Target: invasion associated locus B family protein from Acetobacteraceae.

Target sequence: MTTKTATLALLATLAALPAAAQELRWQTRPTGEGVIVAWEVPETGDQSLALFCRSGGRQIEMRLLEERDRARDGVTLPVDFATAGGQQRLSMKGEMQELGDALMLLGSFPADAAWRQLFTAGGALSITLAGETETVPLAGAAPAMTALFDACQGK

Starting minibinder sequence: EVEELIERVRREAAELGMSPIVLARIKRKGFFAAAAASRDGEAYKRAKERHKAYKEVRRRLRQSQ

Predicted starting complex, target first:
Amino acid sequence: MTTKTATLALLATLAALPAAAQELRWQTRPTGEGVIVAWEVPETGDQSLALFCRSGGRQIEMRLLEERDRARDGVTLPVDFATAGGQQRLSMKGEMQELGDALMLLGSFPADAAWRQLFTAGGALSITLAGETETVPLAGAAPAMTALFDACQGK
Amino acid sequence: EVEELIERVRREAAELGMSPIVLARIKRKGFFAAAAASRDGEAYKRAKERHKAYKEVRRRLRQSQ
């Protein structure tokens, strides 16, 4: 084997794979009615957290994937959100999807300064439900969140 | 063990050129459907165990981002 020919091509391919391992990204999706911002696997629709607002609507809708059986269809639970930019609590309702295979938590909140500061602070977003905390990185979120809040506020 | 399944999903996803998170979702959904279609208790039990395992695999993969 000429190690240089086959190995260099393979090594170049393998070197690219670590960058592809960053599967979840903050994405902004304009729609005809408003703006969606999502923590998702790009171009697949596999969203873990999504925020939507109609342009000028002033109320942001949130969908959060729940995978640890901490919520049930039709049941409302408090969810705490924390970043370096503040803390907020939201009552979110469970909605069963995918024929019972998946559950989403649904909630809404006003597009005000406190919520904007929370989502644009950087660092990590801590999400606490039923006493257990999971985190979502906010790297790359600030431009998407700014677009969402601006559109939501009619700007 | 869930750790071994995580590594197998990562390897298979790399071979298929796809996201391991998406692949784990596909496997979770597949075993959910297999459990619903099962006609005997052993097949049902196996499908349910696999569904539970891939649900946790996907959660772990999402948390490692």

Every structure and binding outcome below came from prediction, not measurement.

## Variant 1: V22L+R62G

Binder V22 rested against target V41 and T44, while binder R62 touched target L24 and L65, hydrogen-bonded to S48 and formed a salt bridge with E67. The variant scored below the starting design, which remained the parent sequence. It could not be placed reliably on the target. Glycine probably forfeited the arginine's contacts and weakened helix 3, although the larger leucine may have contributed.

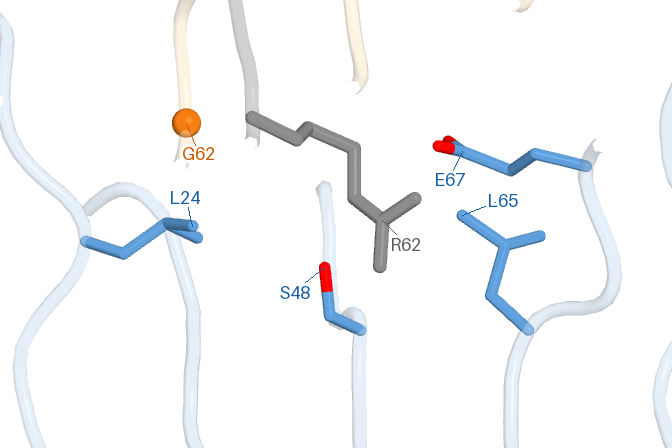
R62G beside target L24, S48, L65 and E67, with the old side chain gray, the new residue orange and target residues blue. Throughout, dashed lines are the polar contacts of just the one model drawn; only those that persist from model to model count as bonds in the text.

## Variant 2: I21V+K55R

Binder I21 contacted target E23, L24 and V41, and binder K55 lay against target E67 while pairing with D69. The calculation disfavored these edits and gave no dependable binding geometry. Both were conservative, suggesting that side-chain size or shape mattered at one position or both.

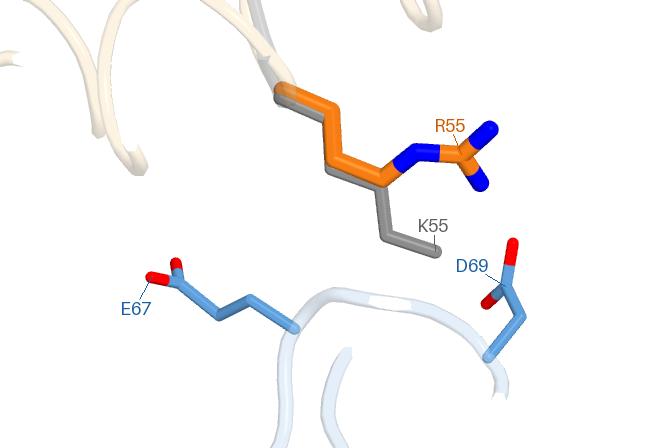
K55R overlaid on the parent pose, with target E67 and D69.

## Variant 3: K29G+R59F

Binder K29, in helix 2, formed a salt bridge with target E98. Binder R59, in helix 3, paired with target E134 but also pressed against the positively charged target R68. The modelled interface improved greatly, and both edits entered the parent sequence.

F59 packed against target R68 and E134, whereas G29 only grazed target D101. Binder E56 gained a salt bridge to target R68 and binder Q63 a hydrogen bond to the target T135 backbone, although binder H51 and R62 lost hydrogen bonds. Phenylalanine plausibly relieved charge repulsion while preserving packing, but its effect was not separated from that of K29G.

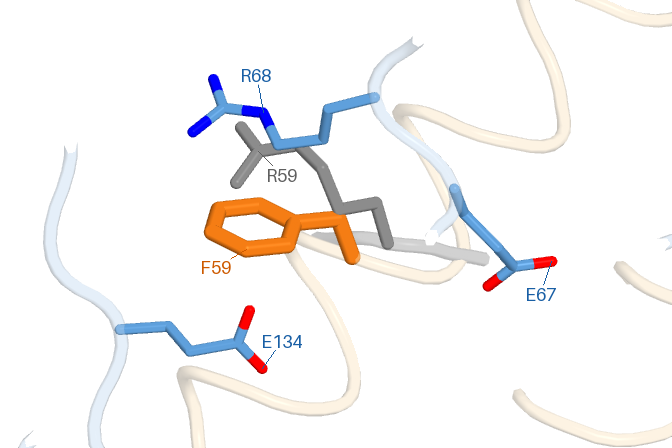
R59F with target E67, R68 and E134.

## Variant 4: E56Y+F59E

Binder E56 paired with target R68, and binder F59 covered target R68 and E134. This variant scored far below the parent sequence, and its position on the target was uncertain. Tyrosine could not keep the salt bridge, and glutamate at 59 may have been repelled by target E134.

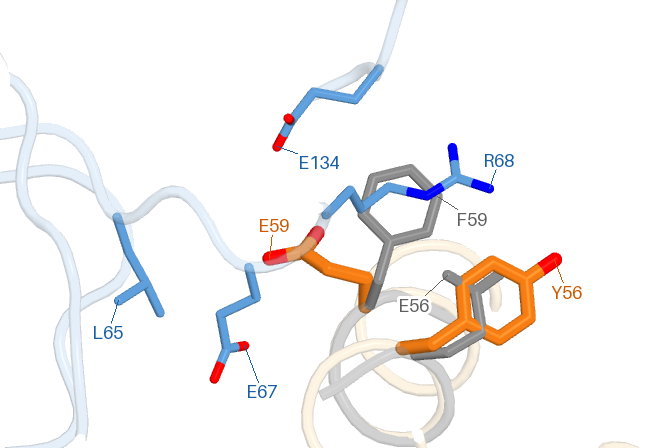
E56Y+F59E overlaid on the parent pose, with target L65, E67, R68 and E134.

## Variant 5: L5I+G30A

Neither binder L5, in helix 1, nor G30, in helix 2, made steady contact with the target. The edits were favored by the calculation and were carried forward. The new residues also lacked steady target contacts, though binder R62 gained packing against target L65. The contacts did not clearly explain the gain, but alanine may have stabilized a helix that had held consecutive glycines at 29 and 30.

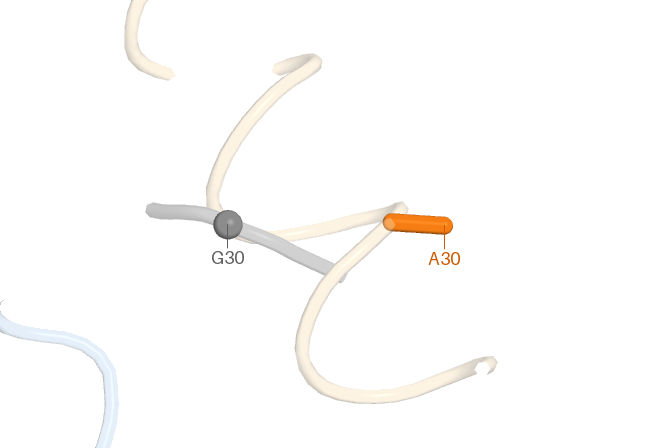
G30A with the previous binder overlaid on the new pose and no target residue near enough to draw.

## Variant 6: P20K+F59V

Binder P20, at the start of helix 2, touched target E23, and binder F59 lay against target R68 and E134. The modelled interface deteriorated sharply, leaving no trustworthy pose. Valine may have been too short to replace the ring's packing, and losing proline may have altered the start of the helix.

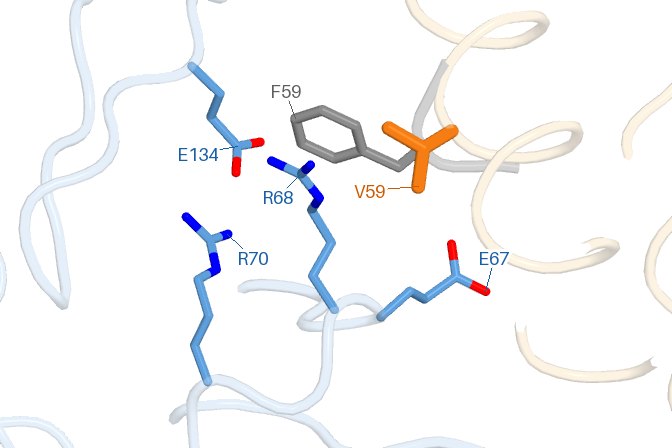
F59V overlaid on the parent pose, with target E67, R68, R70 and E134.

## Variant 7: R58L+Q65R

Binder R58 formed salt bridges with target D46 and E67. The binder's terminal Q65 touched target E23 and L24 and hydrogen-bonded to the latter's backbone. The calculation strongly disfavored the pair and did not settle on a binding mode. Removing a positive charge from between two acidic residues was a likely cause, though Q65R was not tested alone.

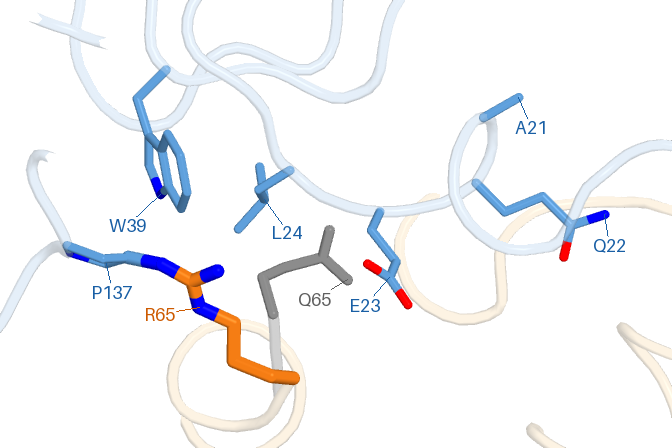
Q65R with nearby target residues including Q22, E23, L24 and W39.

## Variant 8: R25Y+Q63E

Binder R25 paired with target D46, while binder Q63 contacted target E134 and the T135 backbone. The variant scored far below the parent sequence, and its contacts could not be assigned with confidence. Both edits made the binder more negative beside acidic target residues, which probably worsened the charge match.

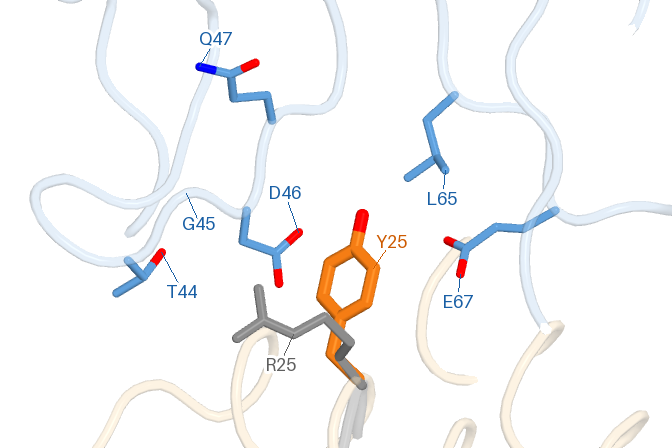
R25Y overlaid on the parent pose, with target residues including T44, D46 and E67.

## Variant 9: G29E+F59R

Binder G29 made only marginal contact with target D101, and binder F59 rested on target R68 and E134. A large deterioration of the modelled interface followed, with no reliable placement. Restoring arginine presumably revived the repulsion with target R68, while E29 put a negative charge near target D101.

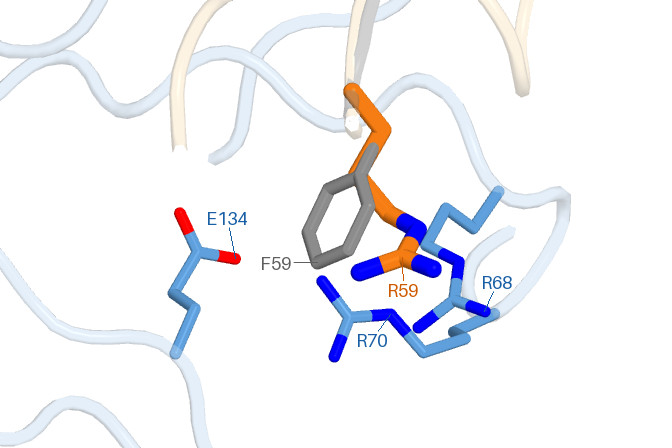
F59R overlaid on the parent pose, with target R68, R70 and E134.

## Variant 10: S19A+R28Y

Binder S19, in a loop, hydrogen-bonded to target E23, and binder R28, in helix 2, formed salt bridges with target E67 and D101. These edits were strongly disfavored by the calculation.

A19 still touched target E23, without the hydrogen bond. Y28 packed against and hydrogen-bonded to target E67 but no longer engaged D101. Binder K55 gained a hydrogen bond to the target D101 backbone, yet binder I21, R25 and F32 each lost some packing, suggesting a looser fit along helix 2.

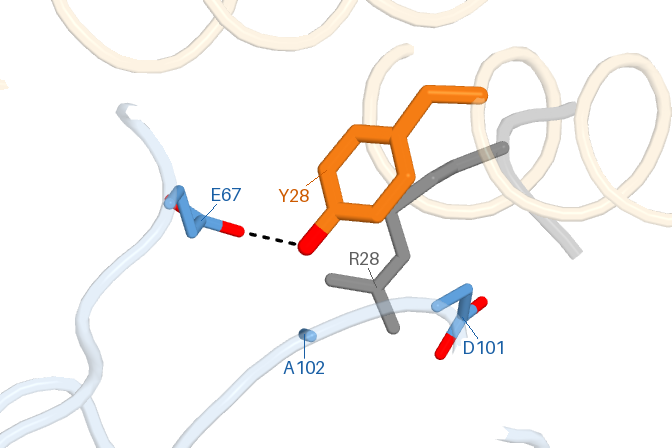
R28Y with target E67, D101 and A102.

## Variant 11: R25F+F32Y

Binder R25 held its salt bridge to target D46, and binder F32 lay on the target loop of L99, G100 and D101. The result scored far below the parent sequence.

F25 scarcely reached target D46, whereas Y32 kept the loop contacts and added a hydrogen bond to the target L99 backbone. Binder R62 gained contact with target S48 but lost its packing on L65 and a salt bridge to E134. The lost ion pairs probably outweighed the new hydrogen bond.

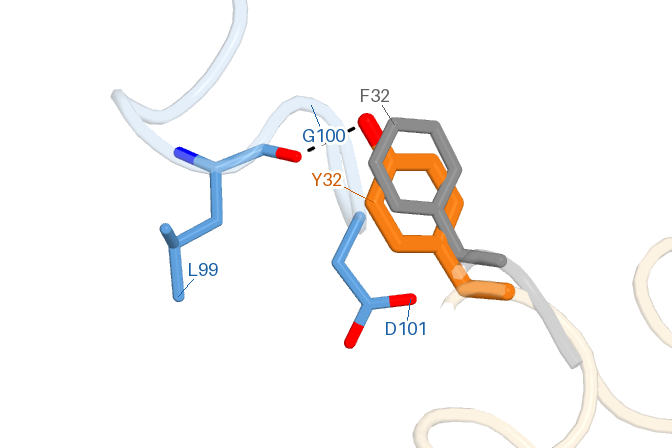
F32Y with target L99, G100 and D101.

## Variant 12: E56L+F59A

Binder E56 and F59 both engaged target R68, by charge and packing respectively, and F59 also touched target E134. The modelled interface deteriorated greatly, and no well-defined complex emerged. A neutral leucine and a small alanine likely left target R68 without either partner.

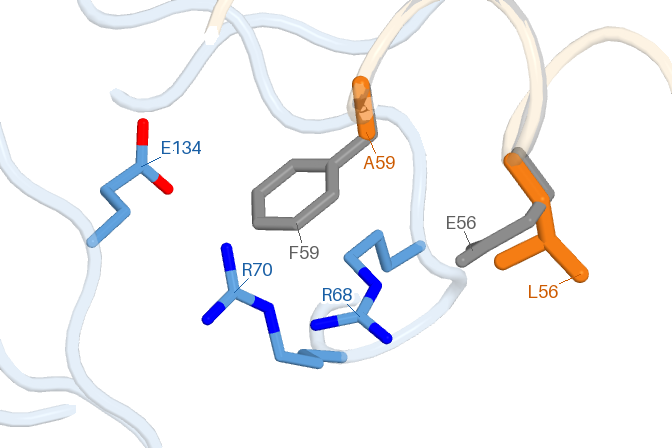
E56L+F59A overlaid on the parent pose, with target R68, R70 and E134.

## Variant 13: S19H+R28H

Binder S19 hydrogen-bonded to target E23, while binder R28 bridged target E67 and D101. The calculation disfavored the variant by a wide margin and left its pose unresolved. Histidine, being shorter than arginine and mostly neutral, probably could not maintain the salt bridges at 28, and it may have been too bulky at 19.

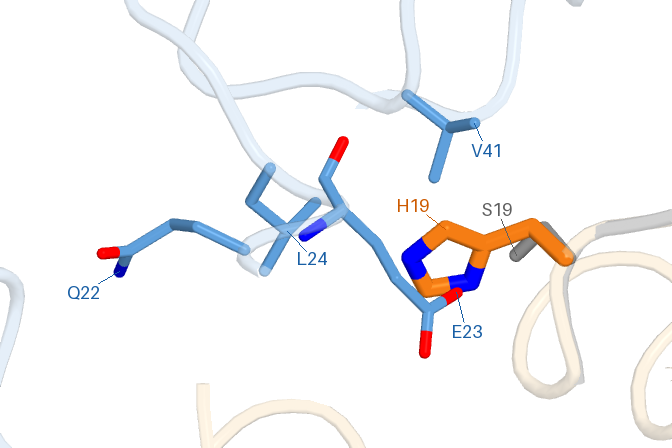
S19H overlaid on the parent pose, with target Q22, E23, L24 and V41.

## Variant 14: F32A+E56F

Binder F32 covered the target loop from L99 to D101, and binder E56 paired with target R68. With both replaced, the design scored far below the parent sequence and had no convincing placement. The likely cost was the loss of ring packing on helix 2 together with a salt bridge on helix 3.

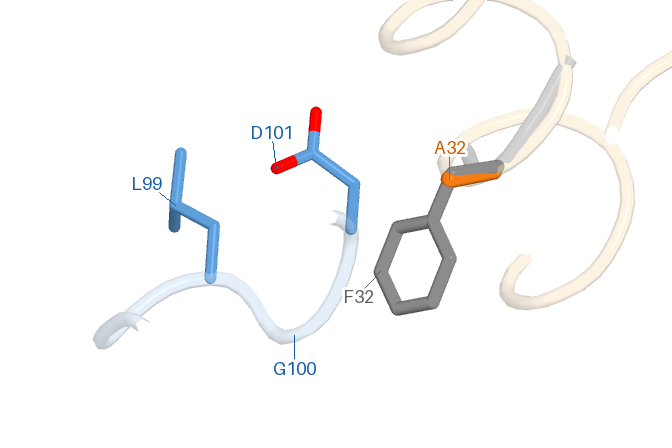
F32A overlaid on the parent pose, with target L99, G100 and D101.

## Variant 15: R8E+R28W

Binder R8, in helix 1, had no persistent target contact, whereas binder R28 formed salt bridges with target E67 and D101. The variant scored above the parent sequence and replaced it.

E8 likewise made no steady contact. W28 packed against target L65, E67 and A102 and hydrogen-bonded to the D101 backbone. Binder M18 and S19 gained hydrogen bonds to target Q22, while binder R25 traded its salt bridge with target D46 for one with D101, and binder F32 and R58 lost some packing. The broad indole ring and its NH donor may have more than repaid the lost charge, although a contribution from R8E could not be excluded.

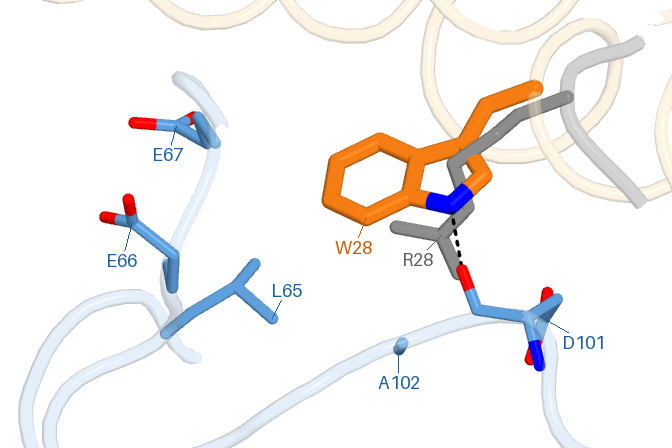
R28W with target L65, E66, E67, D101 and A102.

## Variant 16: G17N+R25I

Binder G17, in a loop, lightly brushed target Q22, and binder R25 lay against target D46 while pairing with D101. The edits were heavily disfavored by the calculation, which yielded no credible pose. Isoleucine could not supply the salt bridge, and replacing glycine may have strained the loop.

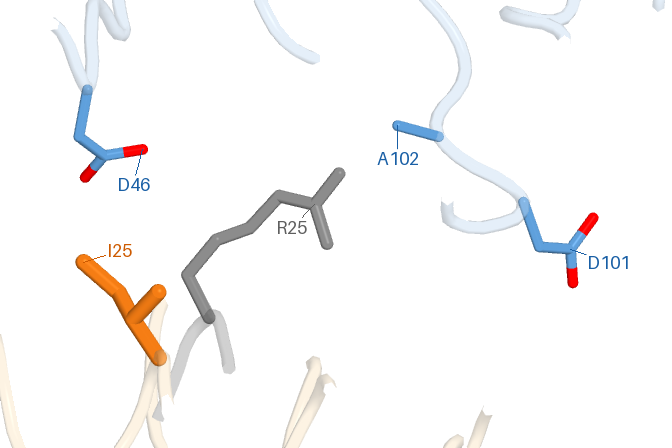
R25I with target D46, D101 and A102.

## Final design and target preferences

The best design was variant 15, which carried L5I+R8E+R28W+K29G+G30A+R59F. It scored far above the starting design, and its interface was predicted with confidence.

Final sequence: EVEEIIEEVRREAAELGMSPIVLARIKWGAFFAAAAASRDGEAYKRAKERHKAYKEVRFRLRQSQ

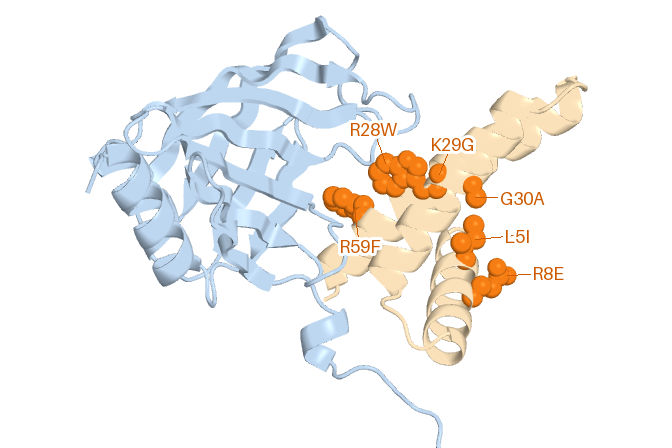
The final complex, with the target pale blue, the binder pale orange and side chains that differ from the start as orange spheres.

The predictions favored a binder that met this largely acidic, loop-rich site with both positive and aromatic side chains from helices 2 and 3. Binder R25, K55, R58 and R62 together paired with target D46, E67, D69, D101 and E134. The basic target R68 was the exception, and was best matched by a phenylalanine at binder position 59 and a glutamate at 56. On helix 2, the favored packing came from W28 against target L65 and A102, F32 against target G100 and D101, and the aliphatic I21 and V22 around target V41. Polar binder residues S19, Q63 and Q65 added hydrogen bonds to the target backbone.

The calculation disfavored variants that removed arginine from binder position 25, 58 or 62, put a charged or small residue at 59, replaced E56 with a hydrophobic residue, or shortened F32. Tyrosine and histidine at 28 also fared poorly, though each came with the loss of S19. Because all edits were made in pairs, these preferences remained inferences, best supported at the repeatedly varied positions 25, 56 and 59.